# A helical minibinder on the surface of Zymop_0454

The surface covered by this binder belongs to the UPF0235 protein Zymop_0454 from Zymomonas. It combines a loop near the amino terminus, the short strand and turn that follow, and one face of a helix near the carboxyl terminus. The binder is a miniprotein of 69 residues arranged in three helices. All structures and binding outcomes described here come from structure prediction, and none has been measured.

Target sequence: MTHSEMNTDALPYTPVADGIRIALRVTARASKTGFTQLDKDSSGRGLFRIRVAAPPVEGASNKNLMAYLSKQFSVSKTAVSIDSGEHSKIKIIHITGNAPELSQIADKVISKIS

Starting binder sequence: MMSEREEYEERIHSLLSAYLRLKREGASKSELEGVLRALESSAEELYNKYKSLMAAGFLREIRRLRAAQ

Co-folded model of the target and the binder:
Amino acid sequence: MTHSEMNTDALPYTPVADGIRIALRVTARASKTGFTQLDKDSSGRGLFRIRVAAPPVEGASNKNLMAYLSKQFSVSKTAVSIDSGEHSKIKIIHITGNAPELSQIADKVISKIS
Amino acid sequence: MMSEREEYEERIHSLLSAYLRLKREGASKSELEGVLRALESSAEELYNKYKSLMAAGFLREIRRLRAAQ
Repeated sequence: MTHSEMNTDALPYTPVADGIRIALRVTARASKTGFTQLDKDSSGRGLFRIRVAAPPVEGASNKNLMAYLSKQFSVSKTAVSIDSGEHSKIKIIHITGNAPELSQIADKVISKIS
Repeated sequence: MMSEREEYEERIHSLLSAYLRLKREGASKSELEGVLRALESSAEELYNKYKSLMAAGFLREIRRLRAAQ
């Protein structure tokens, strides 16, 4: 098997040695926060689309997003950080933890919203 | 009791951790590439046997690491 036979570009997360990196498209909308669907960026890289319920105050969306992710992945808030896109709708999030365990949680989210 | 699938997943995770540790410690390009090949082979086996999304993810990370050398 070669890498070309596996669609690695569509996966919205990457396991790494100390956890996972998650690619998100964030929209500030609706009454509750949650993953809604799989999406892609302009280069075709897979993303999770996530809605975030937050007031229109600088930083509130990121704070609520980080708290939501810590609960979804059963990690402390300090285990969740923004690797890129702090002021962008497209964000890369690092979640520190056991990579296989965090990946299994991400796989369940993919299954639920697919 | 750990399943065969879980054993593959933990082996891959351990090899990735070892790669990063060896890189920080200044291991040679040849030694680092050896670890990447073992990682890639293991991730491909996991994918072939179980169609694991996680295996696809590990292969993406291996590609990124190789490109960064």

Each variant is made from, and compared with, the best design so far, called the baseline. Substitutions are always in the binder.

## The target's amino-terminal loop and turn

Changing Ala56 to Leu in the binder's third helix gives higher predicted affinity. Alanine rests against target Met6 alone, whereas leucine also reaches target Thr8, and covering more of the loop plausibly accounts for the gain. Elsewhere, binder His13 picks up target Ala99 and binder Glu61 loses touch with target Thr14. Leu56 enters the baseline.

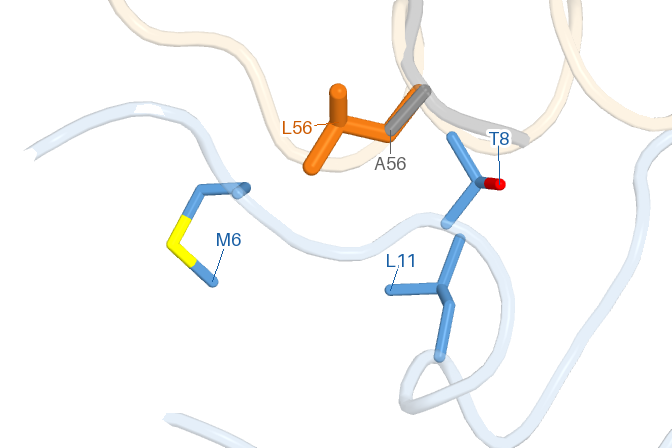
Ala56 to Leu, with the old side chain in gray, the new one in orange, and target Met6, Thr8 and Leu11 in blue. Here and below, any dashes link polar atoms that lie close in one sampled model; the discussion ignores those that don't recur across predictions.

With Leu20 to Val in the first helix, predicted affinity is essentially unchanged. Both side chains lie against target Ala17, whose small methyl group seems equally well served by either. The baseline keeps Leu20.

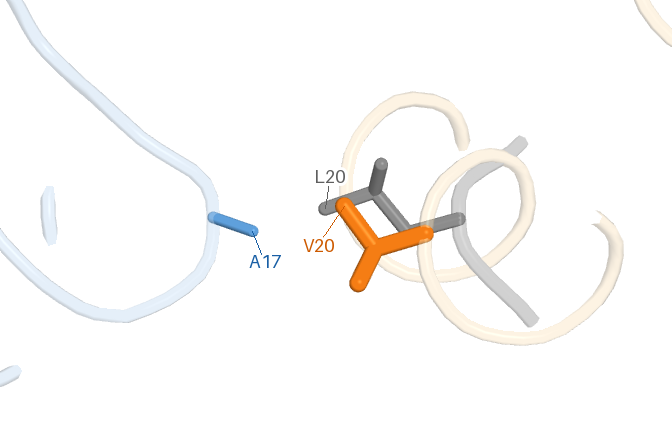
Leu20 to Val beside target Ala17.

## Along the target's strand and helix

Met54 to Gln, in the third helix, makes predicted affinity far lower. Methionine lies against Pro100 and Ser103 of the target helix. Glutamine keeps Ser103 and gains a backbone hydrogen bond with target Tyr13, but gives up Pro100, while binder His13 loses its hydrogen bond to target Ala17. A polar amide is probably a poor replacement for a thioether beside the nonpolar proline ring.

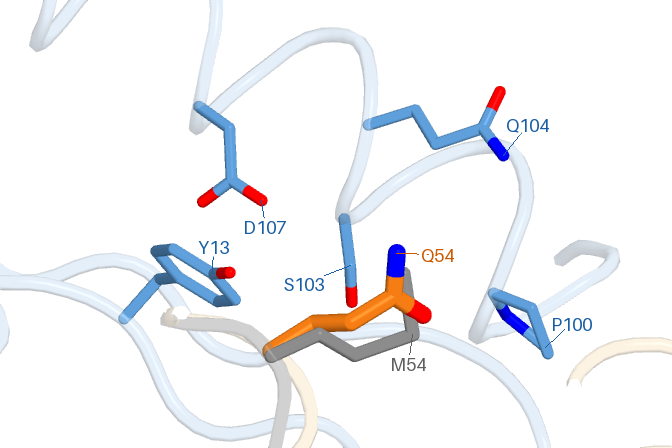
Met54 to Gln among target Tyr13, Pro100, Ser103, Gln104 and Asp107.

When His13 to Trp is combined with Leu16 to Val in the first helix, predicted affinity is much lower. In the baseline, His13 hydrogen-bonds to the backbone of target Ala17 and touches target Ala99 and Pro100, while Leu16 covers target Val16 and Ala17. The variant cannot be placed reliably on the target. Added bulk at one position or lost reach at the other could be responsible.

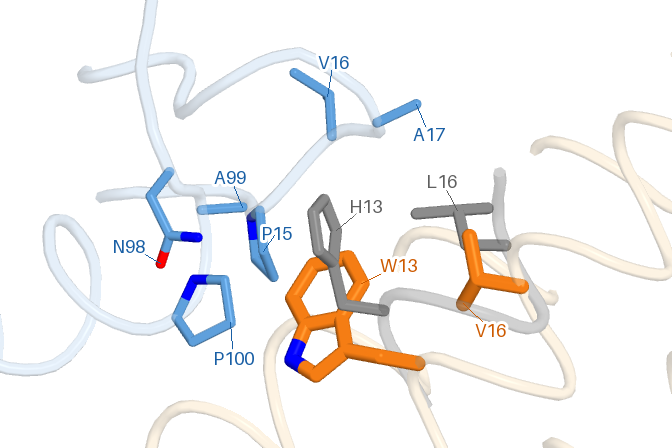
His13 to Trp and Leu16 to Val near target Val16, Ala17, Ala99 and Pro100.

For Glu61 to Ile in the third helix, predicted affinity is far lower. The glutamate leans on target Val16 and, in the starting design, also forms a salt bridge with target Arg21. Isoleucine might seem a natural partner for valine, yet no dependable complex emerges. The position may favor an acidic, helix-friendly residue near that arginine.

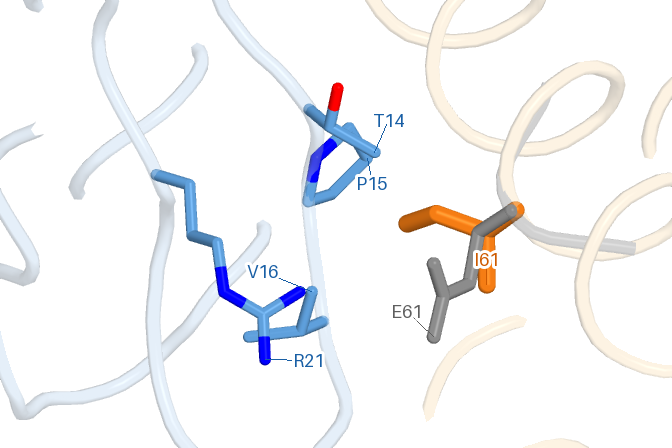
Glu61 to Ile, laid onto the earlier design's pose, with target Thr14, Pro15, Val16 and Arg21.

The single substitution His13 to Phe leaves predicted affinity much lower, with no well-defined binding mode. Phenylalanine preserves a flat aromatic ring but has no nitrogen to bond with the backbone of target Ala17. Histidine's polarity and compact size therefore seem to matter where it bridges the target's turn and helix.

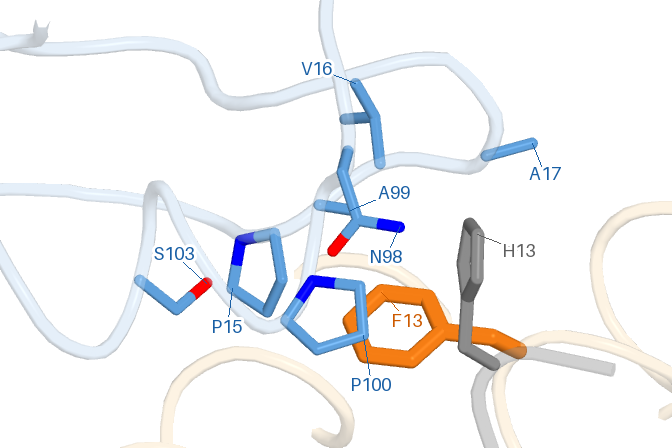
His13 to Phe near target Val16, Ala17, Ala99 and Pro100.

## Where the target's loop meets its strand and helix

Predicted affinity is far lower after Arg60 to Gln in the third helix. The arginine hydrogen-bonds to the backbone of target Thr8, Asp9, Leu11 and Tyr13, bonds to Thr14 as well, and nestles against Thr8, Leu11 and Thr14. With glutamine, the binder's placement becomes uncertain. A shorter, neutral amide presumably cannot gather the loop's carbonyl groups as a broad, charged guanidinium group can.

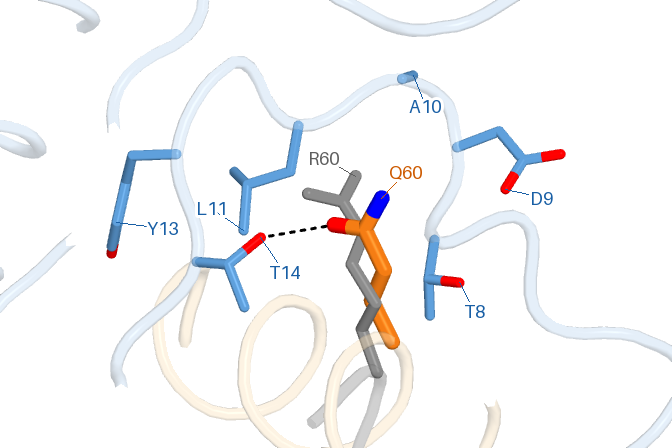
Arg60 to Gln beside target Thr8, Asp9, Leu11, Tyr13 and Thr14.

A variant carrying Leu53 to Lys and Phe58 to Leu, both in the third helix, has lower predicted affinity. Lysine keeps leucine's contacts with target Leu11, Asp107 and Ile110, but forms no salt bridge with the aspartate. Leu58 only grazes target Pro15, against which the phenyl ring had rested, and binder His13 loses its bond to target Ala17. Either a charge on a partly nonpolar patch or poorer cover of the proline could explain the decline.

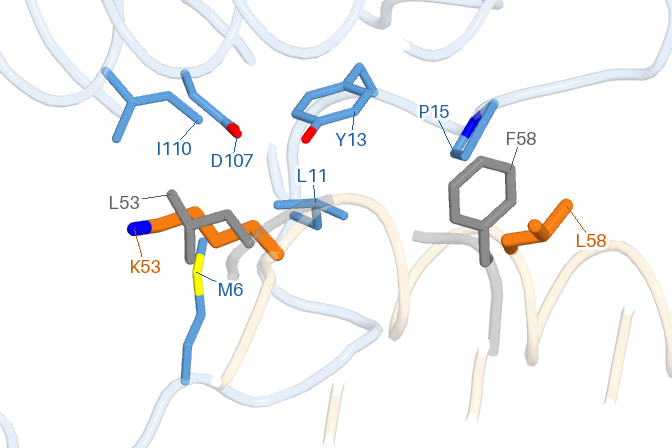
Leu53 to Lys and Phe58 to Leu with target Leu11, Pro15, Asp107 and Ile110.

In the second helix, Tyr47 to Gln yields much lower predicted affinity. The tyrosine merely brushes target Glu5 in this baseline, although it lies against target Met6 in the starting design. Glutamine makes no lasting contact, and binder Glu61 gains a salt bridge with target Arg21. These changes do not explain so large a loss.

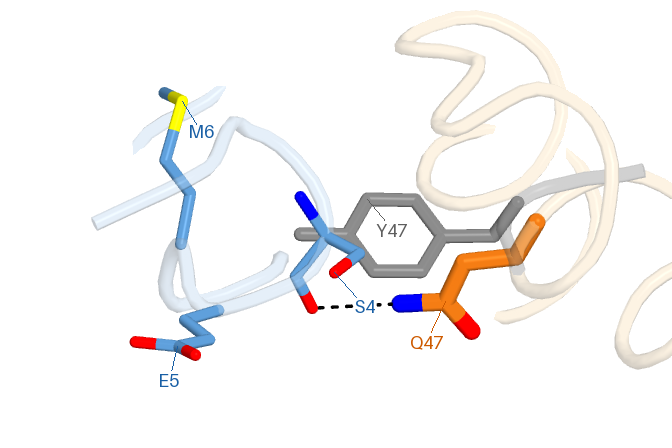
Tyr47 to Gln near target Ser4, Glu5 and Met6.

Leu53 to Met together with Met54 to Leu exchanges two neighbors, and predicted affinity is far lower. Met53 retains target Leu11, Asp107 and Ile110, while Leu54 keeps target Pro100 but trades Ser103 for Pro15. Since the binder's composition is unchanged, side-chain shape appears to matter beyond hydrophobicity. The contacts shift more at position 54, but the two effects cannot be separated.

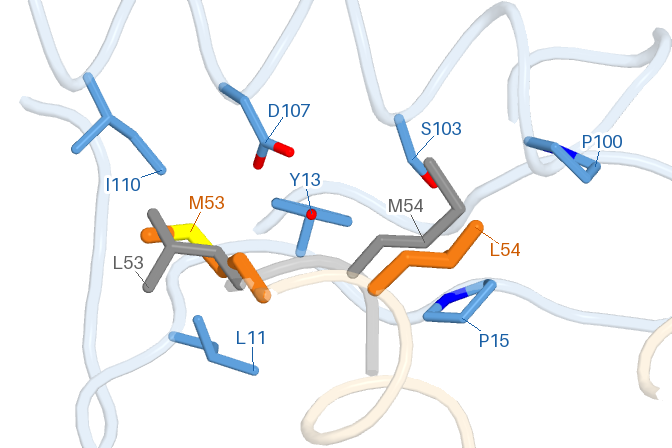
Leu53 to Met and Met54 to Leu among target Leu11, Pro15, Pro100, Ser103, Asp107 and Ile110.

Leu56 to Asp brings much lower predicted affinity. Leucine covers target Met6 and Thr8, whereas the aspartate variant finds no convincing position on the target. A carboxylate is costly to remove from water, and a methionine neighbor would offer little in return. Alanine, leucine and aspartate together suggest that this site rewards nonpolar reach.

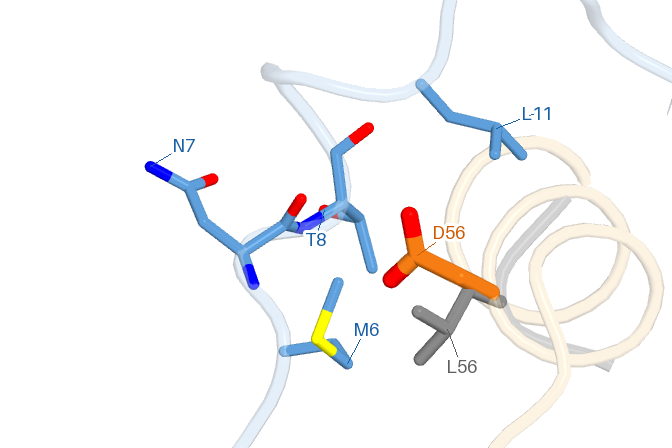
Leu56 to Asp, laid onto the earlier design's pose, with target Met6, Asn7, Thr8 and Leu11.

## The target's strand and its flanks

With Glu61 to Gly, predicted affinity is far lower and the arrangement of the complex is unresolved. Glycine removes the side chain that meets target Val16, and it tends to loosen helices. Like isoleucine, it also lacks glutamate's charge, so electrostatics and helix stability both remain possible explanations.

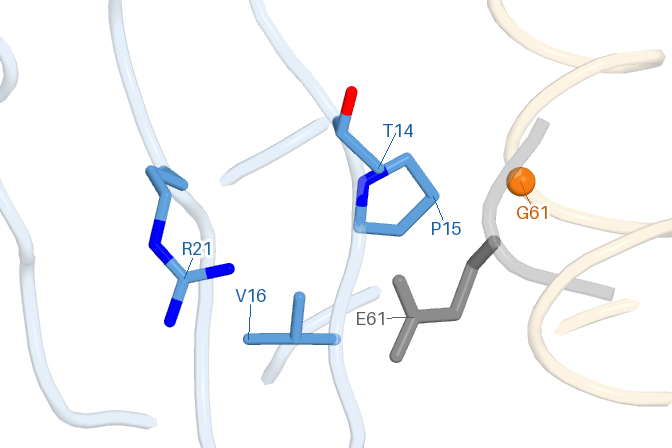
Glu61 to Gly near target Thr14, Pro15, Val16 and Arg21.

Pairing His13 to Trp with Leu53 to Arg results in much lower predicted affinity, and no trustworthy complex is obtained. The indole may be too large for histidine's place between target Ala17 and Pro100, while arginine brings a charge to where leucine meets target Leu11 and Ile110. The earlier phenylalanine variant makes position 13 a reasonable suspect, although neither substitution is tested alone.

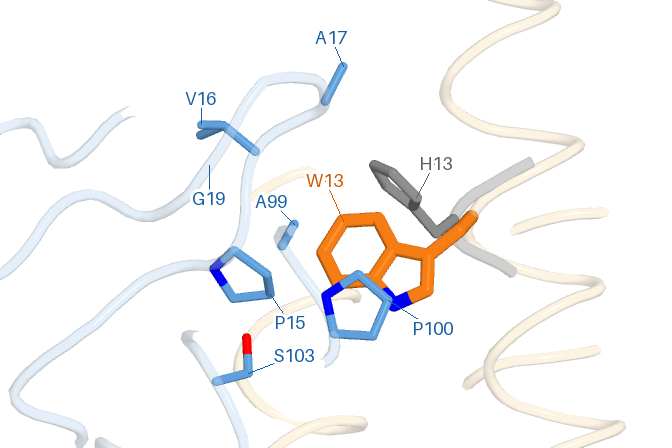
His13 to Trp near target Val16, Ala17, Ala99 and Pro100.

Predicted affinity for Met54 to Asn is far lower than for the baseline. Methionine's fit against target Pro100 and Ser103 gives way to a binder with no settled placement. Asparagine is polar like glutamine and shorter still, which supports the inference that this site needs both length and nonpolar character.

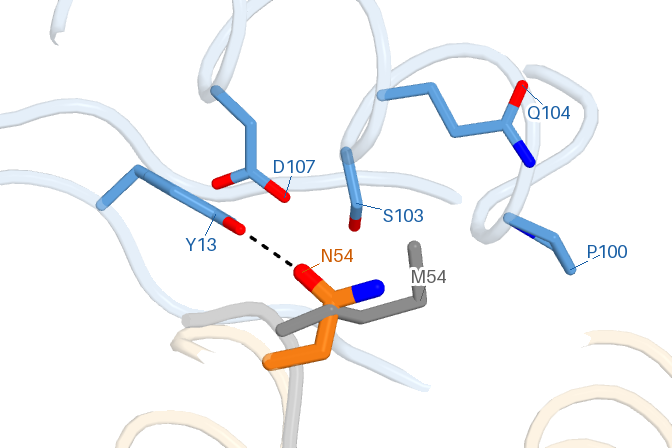
Met54 to Asn among target Tyr13, Pro100, Ser103, Gln104 and Asp107.

Changing Arg60 to Asn makes predicted affinity much lower, and the variant cannot be docked with confidence. Asparagine can donate hydrogen bonds, but it is probably too short to span the target backbone from Thr8 to Tyr13. Neither amide tried here stands in for arginine, suggesting a need for its reach, charge or arrangement of donors.

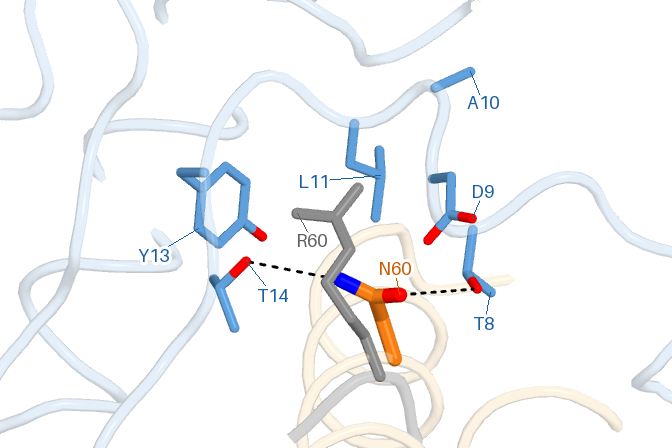
Arg60 to Asn beside target Thr8, Asp9, Leu11, Tyr13 and Thr14.

## The rim of the interface

Glu6 to Thr, early in the first helix, gives higher predicted affinity. Glutamate only skims target Gln104, and threonine has no persistent contact with the target, so the contacts offer no clear reason for the gain. Thr6 joins Leu56 in the baseline.

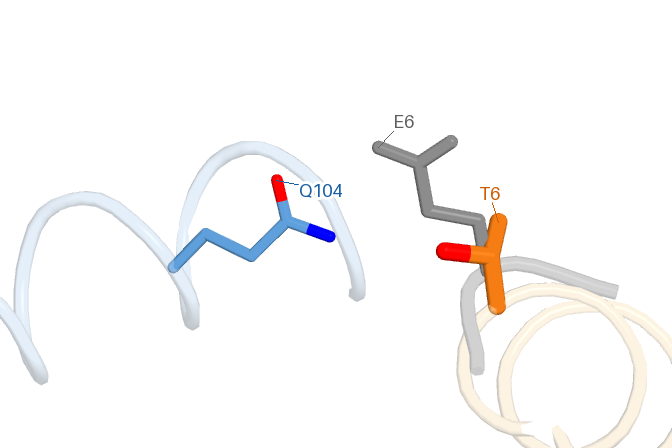
Glu6 to Thr near target Gln104.

For Phe58 to Ile with Arg63 to Gly, both in the third helix, predicted affinity is lower. Isoleucine still meets target Pro15, but glycine forfeits arginine's hydrogen bond to target Thr8. Binder His13 also loses its bond to target Ala17. The cost could lie in the missing bonds, a more flexible helix or the loss of the flat ring against proline.

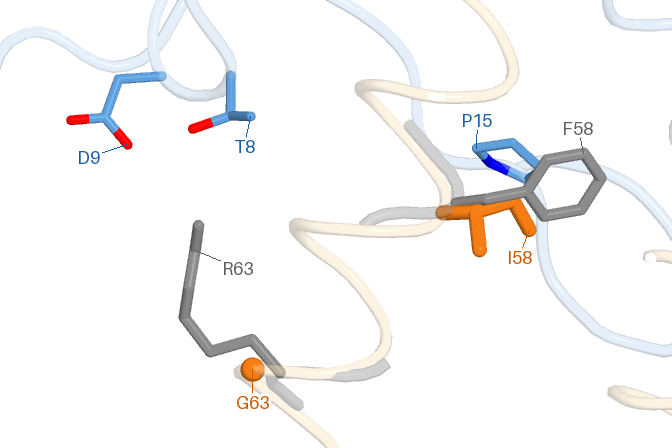
Phe58 to Ile and Arg63 to Gly with target Thr8, Asp9 and Pro15.

When Ser17 to Val accompanies Leu20 to Val in the first helix, predicted affinity is higher. Serine hardly reaches target Ala17, whereas valine settles against it, and position 20 keeps its own contact with that alanine. Leu20 to Val alone made little difference on an earlier baseline, so the added nonpolar contact at binder position 17 is the likelier cause. Both valines are carried forward.

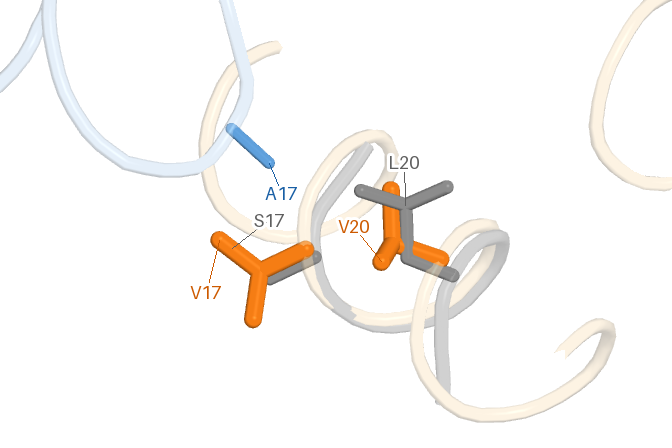
Ser17 to Val and Leu20 to Val around target Ala17.

## The face of the target's helix

Met54 to Phe leaves predicted affinity far lower. The ring keeps methionine's contacts with target Pro100 and Ser103 and adds target Pro15 and Ala99. However, binder Glu9 loses a hydrogen bond to target Gln104, binder Val17 parts from target Ala17, and binder Arg60 no longer presses against target Thr14. The rigid ring may prop the partners apart, gaining local contacts at the expense of the wider fit.

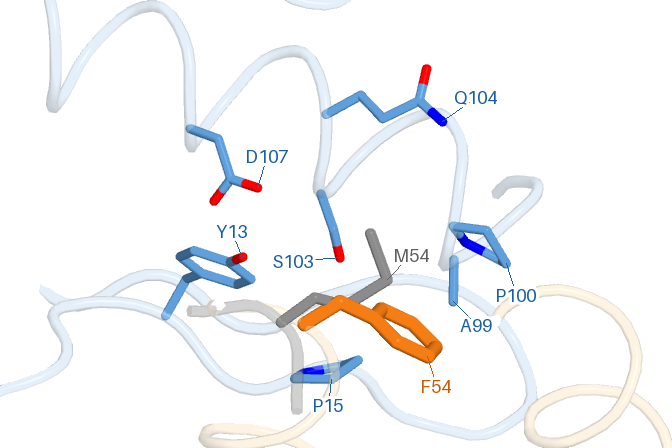
Met54 to Phe among target Pro15, Ala99, Pro100, Ser103 and Gln104.

## The interface as a whole

The best design of the series carries Glu6 to Thr, Ser17 to Val, Leu20 to Val and Ala56 to Leu. Its predicted affinity is far higher than that of the starting design, and its interface is modelled with confidence.

Final binder sequence: MMSERTEYEERIHSLLVAYVRLKREGASKSELEGVLRALESSAEELYNKYKSLMALGFLREIRRLRAAQ

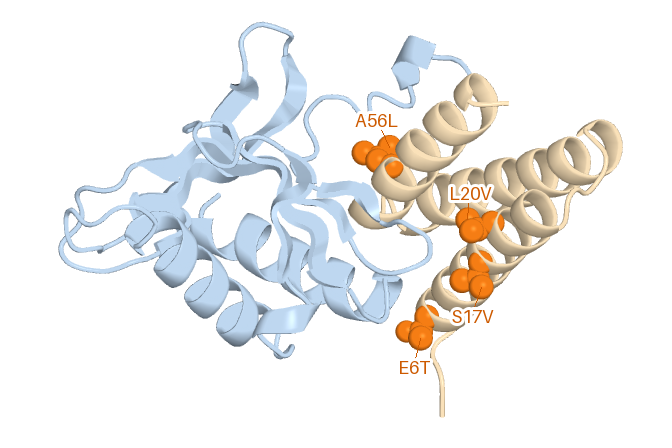
The whole final complex, with the target in pale blue, the binder in pale orange and the side chains that differ from the start as orange spheres.

The predictions favor a binder that grips this target's backbone with two polar side chains: arginine at position 60 for the stretch from target Thr8 to Thr14, and histidine at position 13 for target Ala17. They also favor a flexible, unbranched methionine at position 54 against target Pro100 and Ser103. Glutamate at 61 and tyrosine at 47 are strongly preferred to the alternatives tried, for less certain reasons.

Around these residues, the models favor nonpolar cover: leucine at 56 for target Met6 and Thr8, and valine at 17 with valine or leucine at 20 for target Ala17. Binder Leu53, Phe58 and Arg63 are sensible to keep, although they were changed only in pairs, and threonine is preferred to glutamate at peripheral position 6. The predictions argue against larger aromatic rings at 13, amides at 47, 54 or 60, phenylalanine at 54, aspartate at 56, and isoleucine or glycine at 61.